# Nanobody replacements against elongation factor 1-beta

The target is elongation factor 1-beta from Nitrososphaerota, possibly a single domain: MARVLLAVRIMPQDTETDLDALTSELRERLPQGFKLLSVNREAVAFGLMSLVAWFSVPEEEGVTERMESYLSSVKGIGEFNVEAMSRTSD

The starting nanobody is: QLQLVESGGGLVQAGGSMRLSCAASRNIRDYLMGWHRQAPGKQRELVAKIYLGLTDYADSVKGRFTISRDNTKNTVYLQMNSLKVEDTAVYYCAAEDTDGYGTYWGQGTQVTVSS

The predicted pose of the binder on its target:
């Protein structure tokens, strides 16, 4: 089954958002068929950190909508952006 | 059992370049591969990681370091340019199994950047 790898930058709602709790929510709400491969923190400005999450998702119709619905359901996210995409070739 | 062996470390002047290699004992295509470093008295930190077509870097090395891989040689590289004294550390290669079996580590290679 073909999969798509996504690098998603996730901006917390504000500087007071608990990033550990946010990461836990990402894992807890992960949709069926999605894998959360890695989550790293990156500074974007004074006092503001972002998360960069790597997902593996099935290459199927509607997967983009599923990703958006999933991320919209996670409390503490201010905005998110897909920064990179790659298909598995095997 | 996956084994990782780092090489390519040594002494380099600030502003210089160095390439580290991590040879794996078997195919690494499906592993999340990474370089970490640990300076004396500090905690080990992620430097760069690569999984299939995705790469990511620590803020401190963005624009200066490049991670790459050659699956035909089961090898991961770290090209380090514009080296700073602050880059002095033991550099470790890591392989993470994305199915949760854990992380494999190499023995480390010392990089020393002199001013």
């Amino acid at each position: 089954m073909a999969r798509v790898l996504l690098a998603v930058r996730i901006m917390p709602q504000d500087t007071e958002t608990d990033l550990d709790a946010l990461t836990s929510e990402l894992r807890e709400r992960l949709p069926q068929g999605f894998k959360l491969l890695s989550v790293n923190r990156e500074a974007v400005a004074f006092g503001l950190m972002s998360l960069v999450a790597w997902f593996s998702v099935p290459e199927e119709e509607g997967v983009t909508e599923r990703m958006e619905s999933y991320l919209s359901s996670v409390k503490g996210i201010g905005e998110f952006n897909v920064e990179a995409m790659s298909r598995t070739s095997d | 059992q996956l084994q990782l062996v780092e090489s390519g470390g040594g002494l380099v002047q600030a502003g210089g370049s160095m390439r580290l290699s991590c040879a794996a004992s078997r195919n690494i295509r499906d592993y999340l591969m990474g370089w970490h470093r640990q300076a004396p008295g500090k905690q080990r930190e992620l430097v760069a990681k690569i999984y299939l077509g995705l790469t990511d870097y620590a803020d401190s090395v963005k624009g200066r370091f490049t991670i790459s891989r050659d699956n035909t040689k089961n090898t991961v590289y770290l090209q380090m340019n514009s080296l700073k004294v602050e880059d002095t550390a033991v550099y470790y290669c890591a392989a993470e199994d994305t199915d949760g079996y854990g992380t494999y580590w190499g023995q480390g290679t010392q990089v020393t950047v002199s001013s």

The site lies on the target's beta strands, where hydrophobic Leu5, Ala7, Leu37 and Trp54 sit alongside polar Ser38, Asn40 and Glu42. The nanobody meets it mainly through CDR2. Numbering is sequential along each chain.

All structures and binding changes here come from computer prediction, with nothing measured experimentally. Each variant is compared with its parent, the best design so far.

## Leu32Ile

Binder Leu32, in CDR1, rests against target Trp54. With isoleucine the modelled interface improves, and this variant becomes the parent. Ile32 meets target Leu37 instead, so its branching may suit that edge of the hydrophobic patch.

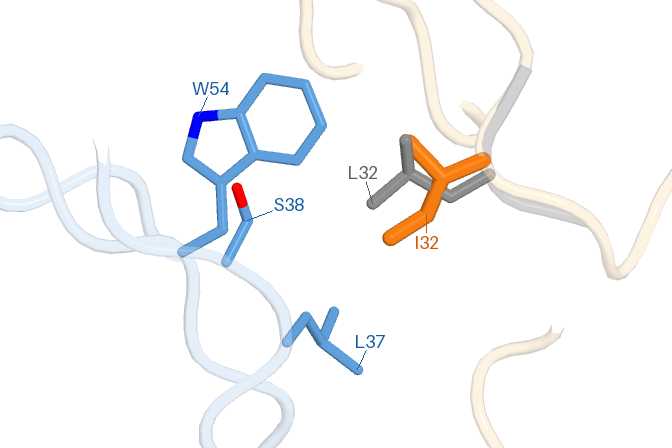
Leu32Ile, old side chain gray and new orange, with target Leu37, Ser38 and Trp54 in blue. Throughout, dashed lines are the polar contacts of just the one model drawn; the description keeps to bonds found in a majority of the models.

## Ile50Leu, Tyr51Val and Leu52Trp

In CDR2, Ile50 grazes target Trp54, Tyr51 covers target Leu5, Leu37 and Trp54, and Leu52 touches target Leu5 and Thr88. The variant is far less likely to bind, by the model, and is dropped. No reliable pose emerges; losing the tyrosine ring or crowding in a tryptophan could be responsible.

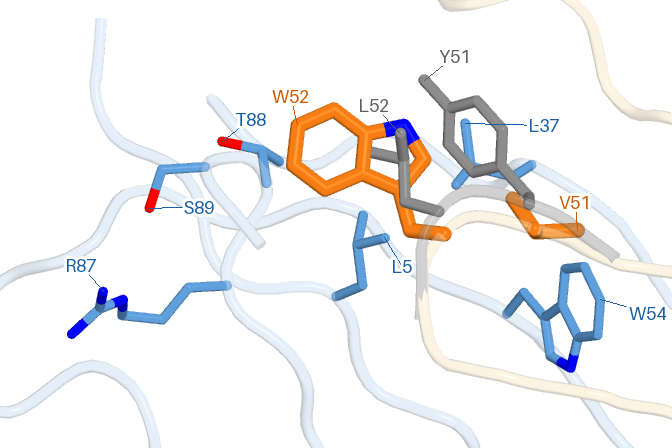
Leu52Trp and Tyr51Val overlaid on the parent's pose, near target Leu5, Leu37, Trp54 and Thr88.

## Asp56Ile

CDR2's Asp56 hydrogen-bonds to target Asn40 and touches Trp54, but lies near the target's similarly charged Glu42. Isoleucine is predicted to be harmful, so the parent stays. It keeps only the Trp54 contact, and binder Lys62 loses its salt bridge to Glu42. These polar losses may outweigh the relief from repulsion.

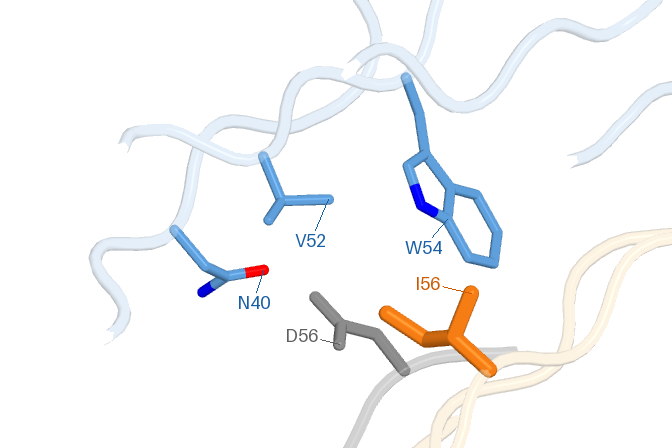
Asp56Ile with target Asn40, Val52 and Trp54.

## Asp30Asn, Asp56Leu and Tyr101Gly

Asp56 again starts beside target Asn40, Glu42 and Trp54, while Asp30 (CDR1) and Tyr101 (CDR3) make no lasting contact. Predicted affinity is higher, and all three replacements carry forward. Only Leu56 engages the target, at Val52 and Trp54. Reaching Val52, which isoleucine misses, may help, though that effect is not isolated.

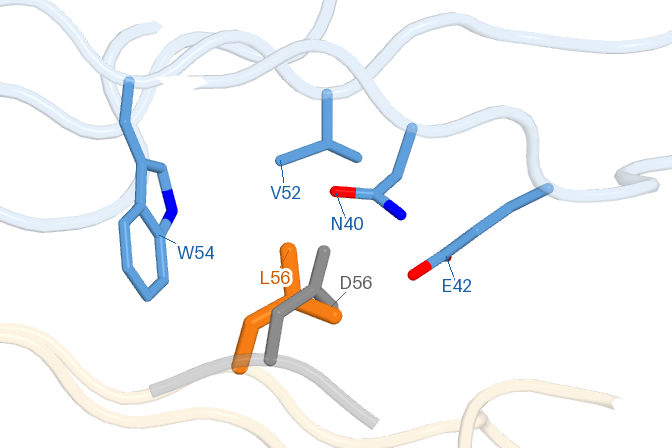
Asp56Leu with target Asn40, Glu42, Val52 and Trp54.

## Gly53Leu, Leu54Gly and Glu96Gln

In CDR2, Gly53 brushes target Leu5 and Ser86, and Leu54 nestles among target Leu5, Ala7, Trp54 and Ala84. CDR3's Glu96 has no persistent partner. The modelled interface deteriorates sharply, leaving no dependable pose, and the parent stands. Stripping away the leucine at 54 plausibly removes a hydrophobic anchor.

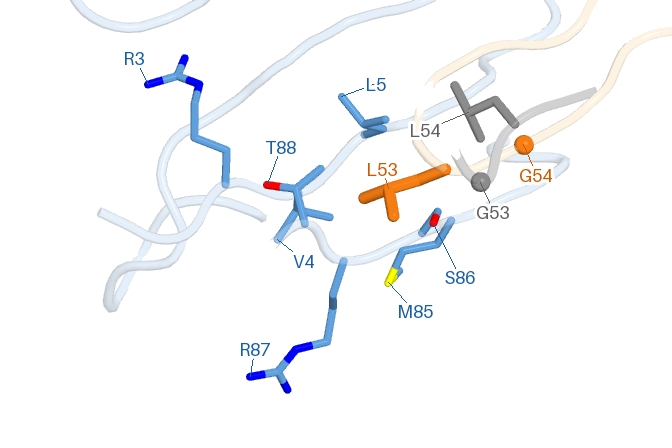
Leu54Gly and Gly53Leu overlaid on the parent's pose, near target Leu5, Met85 and Ser86.

## Asn30Asp, Gly101Tyr and Gly102Lys

None of these binder residues, in CDR1 and CDR3, consistently touches the target. The set is predicted to be harmless, but brings no gain and is not kept. The new side chains also find no stable partner, which probably explains the tolerance.

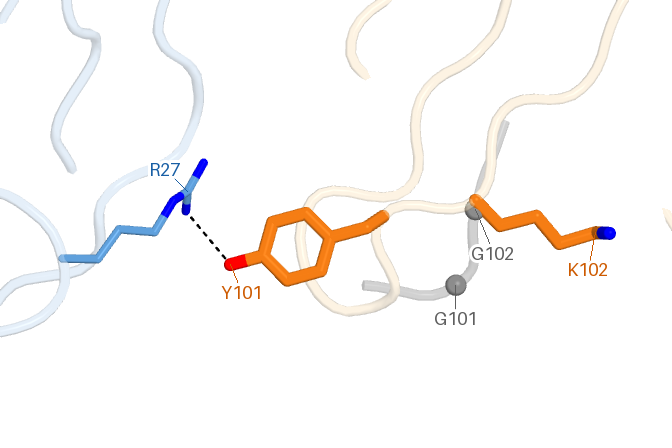
Gly101Tyr and Gly102Lys, with the parent overlaid on the new pose and target Arg27 drawn.

## Leu56Gln

Binder Leu56 lies against target Val52 and Trp54. The modelled interaction gets stronger with glutamine, making this the new parent. Gln56 retains both contacts and hydrogen-bonds to target Asn40 and Trp54. Binder Leu54 also reaches target Met85, and binder Glu96 bonds to target Ser38. Glutamine seems to suit this boundary because its methylenes pack while its neutral amide makes polar contacts.

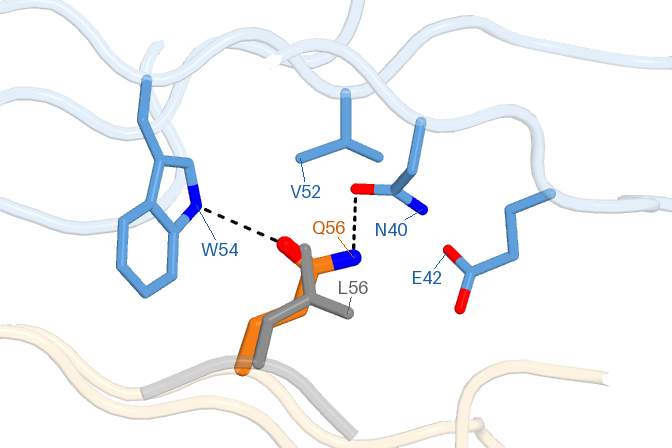
Leu56Gln with target Asn40, Glu42, Val52 and Trp54.

## Thr55Ala, Gln56Leu and Thr98Ser

Binder Thr55 skims target Trp54, Gln56 bonds to target Asn40 and Trp54, and CDR3's Thr98 leans on target Leu37. Predicted affinity is much lower, and the variant is discarded. The pose shifts, the glutamine's hydrogen bonds vanish, Ser98 hardly reaches Leu37, and binder Leu54 leaves target Ala7 and Ala84. Several losses probably add up.

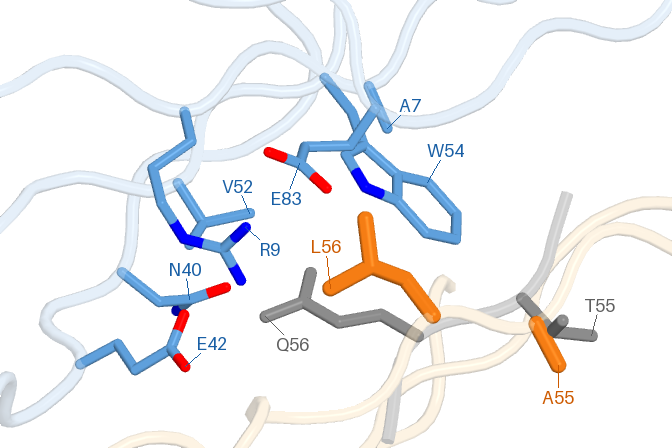
Gln56Leu and Thr55Ala with target Ala7, Asn40, Val52 and Trp54.

## Lys49Val, Tyr51Arg and Glu96Asn

CDR2's Lys49 hydrogen-bonds to target Ser38 and Asn40 and lies along Trp54. Binder Glu96 shares Ser38, while Tyr51 covers the hydrophobic patch. The modelled interaction gets far weaker, so the parent remains. Without a credible pose, I can only suggest that the shorter residues break the polar network and arginine suits the patch poorly.

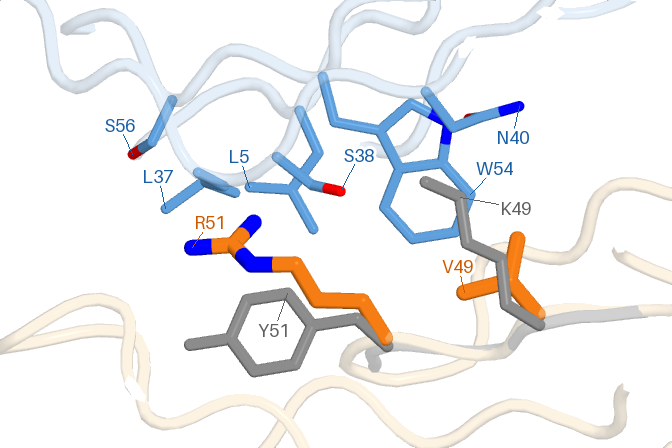
Lys49Val and Tyr51Arg overlaid on the parent's pose, near target Leu37, Ser38, Asn40 and Trp54.

## Asn30Asp, Gln56Asn and Gly102Lys

Of these binder residues, only Gln56 holds the target, at Asn40, Val52 and Trp54. The combination is predicted to be very harmful and is dropped. Asn56 still touches Trp54 but bonds to target Glu42 instead of Asn40 and Trp54. Its shorter reach is the likely problem, since the other two replacements were tolerated in an earlier combination.

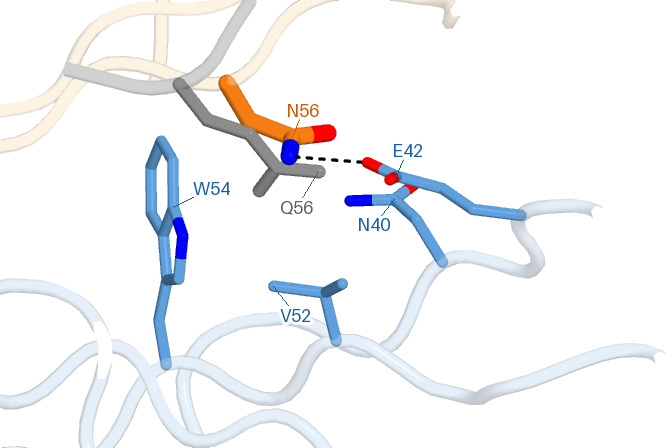
Gln56Asn with target Asn40, Glu42, Val52 and Trp54.

## Gly53Leu, Leu54Trp and Gln56Ser

Binder Gly53 just reaches target Ser86, Leu54 sits among target Leu5, Ala7, Trp54 and Ala84 through Ser86, and Gln56 bonds to target Asn40 and Trp54. The model finds binding much less likely and cannot place this variant reliably, so it is rejected. Two bulky additions may crowd the loop, while serine probably lacks glutamine's reach.

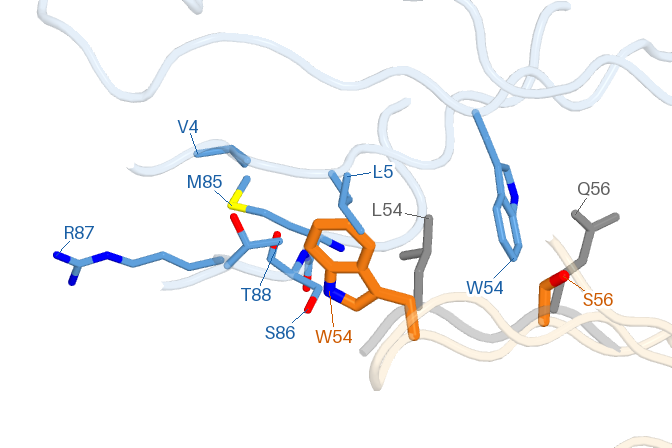
Leu54Trp and Gln56Ser overlaid on the parent's pose, near target Leu5, Trp54, Met85 and Ser86.

## Leu54Phe, Gln56Met and Ala58His

Binder Leu54 occupies the patch around target Ala7, Gln56 bonds to target Asn40 and Trp54, and CDR2's Ala58 grazes target Glu42. Predicted affinity falls steeply, and the parent is retained. Phe54 and Met56 both pack broadly, but the glutamine's hydrogen bonds go, as does binder Glu96's bond to target Ser38. His58 finds no regular partner. Packing apparently cannot substitute for those bonds.

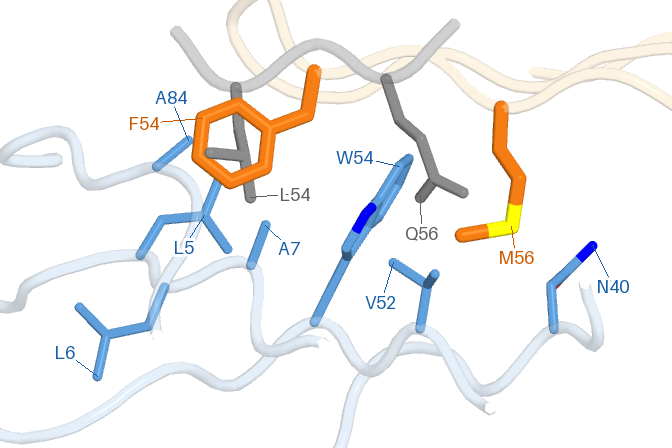
Leu54Phe and Gln56Met with target Leu5, Ala7, Asn40 and Trp54.

## Tyr51Arg, Leu52Met and Leu54Val

All three binder residues touch target Leu5, with Tyr51 and Leu54 also meeting target Trp54. The modelled interface deteriorates badly, and nothing carries forward. There is no trustworthy pose, but adding charge while trimming a leucine could disrupt this hydrophobic cluster.

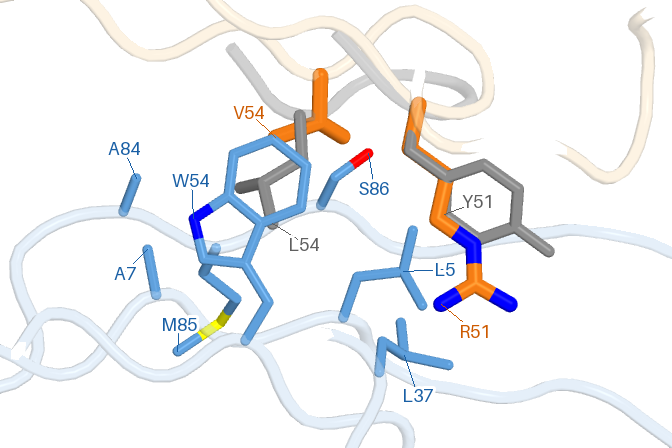
Leu54Val and Tyr51Arg overlaid on the parent's pose, near target Leu5, Ala7, Leu37 and Trp54.

## Leu54Val

Binder Leu54 spans target Leu5, Ala7, Trp54, Ala84, Met85 and Ser86. Valine alone is predicted to be very harmful, so leucine stays. Val54 loses Ala7, Met85 and Ser86, and binder Gln56 loses its bond to target Asn40. Valine is hydrophobic too, but appears too short to bridge these strands.

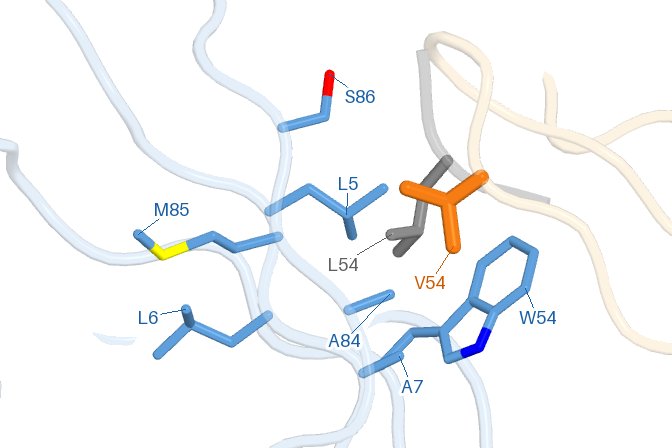
Leu54Val with target Leu5, Ala7, Trp54, Met85 and Ser86.

## Asn30Asp, Ile32Leu and Gln56Asn

Binder Asn30 has no regular partner, Ile32 now touches target Leu37 and Trp54, and Gln56 bonds to target Asn40 and Trp54. A much weaker modelled interaction rules this variant out. Leu32 loses Leu37, while Asn56 contacts target Ala7 and Trp54 without hydrogen bonding. Either loss could contribute.

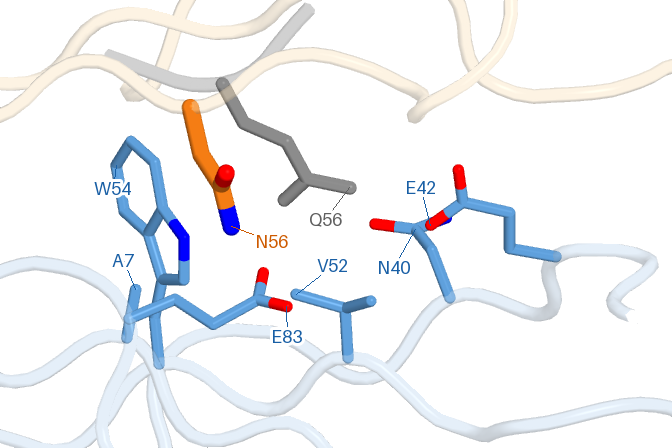
Gln56Asn with target Ala7, Asn40, Val52 and Trp54.

## Arg29Val

Arg29, in CDR1, makes no sustained target contact. Predicted affinity is essentially unchanged, and the parent is kept. Valine makes none either, suggesting that this side chain matters little to the interface.

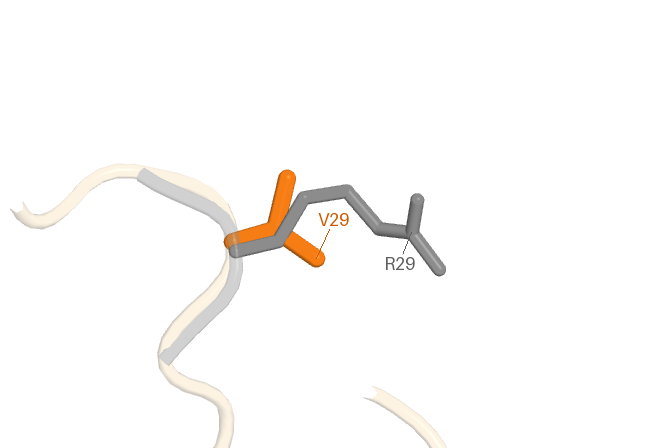
Arg29Val, with no target residue close enough to draw.

## Glu96Leu

Binder Glu96 touches and hydrogen-bonds to target Ser38. With leucine the nanobody is less likely to bind, by the model, so glutamate stays. Leu96 only brushes target Leu37 and Ser38, and binder Gln56 loses its hydrogen bonds too. These polar contacts may support one another.

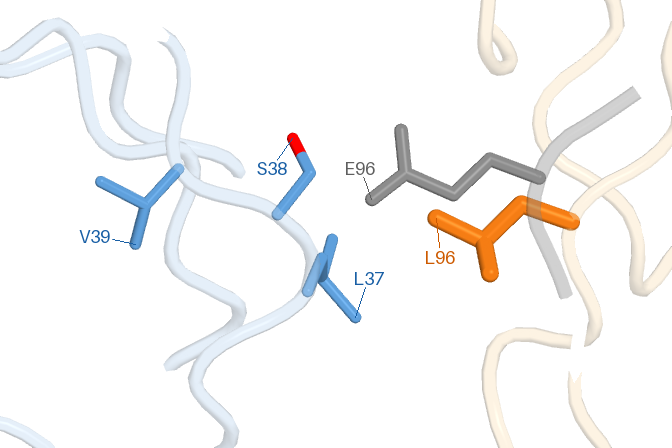
Glu96Leu with target Leu37, Ser38 and Val39.

## What this target wants

The best design carries Asp30Asn, Leu32Ile, Asp56Gln and Tyr101Gly: QLQLVESGGGLVQAGGSMRLSCAASRNIRNYIMGWHRQAPGKQRELVAKIYLGLTQYADSVKGRFTISRDNTKNTVYLQMNSLKVEDTAVYYCAAEDTDGGGTYWGQGTQVTVSS

By the model, it is far more likely to bind than the starting nanobody, although confidence in its interface is only moderate.

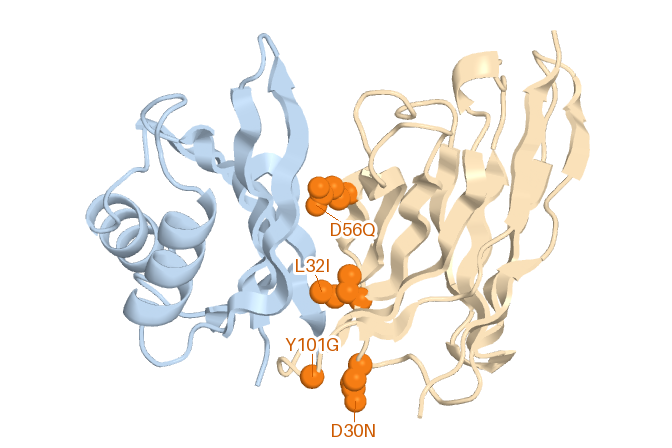
The final complex, target pale blue and binder pale orange, with side chains that differ from the start as orange spheres.

The predictions favor a closely fitted hydrophobic cover over target Leu5, Ala7, Leu37 and Trp54. On the binder, that means leucine at 54 and isoleucine at 32, both supported by single replacements. Tyr51's ring probably belongs there too, though it is only changed in combinations.

Beside that patch, they favor long polar side chains: binder Gln56 reaching target Asn40 and Trp54, binder Glu96 reaching target Ser38, and, on less direct evidence, binder Lys49 linking Ser38 and Asn40.

They argue against shortening binder residues 54 or 56, trading those hydrogen bonds for packing alone, and probably adding bulk or charge at 51 to 54. Binder positions 29, 30, 101 and 102 appear tolerant of the replacements tried.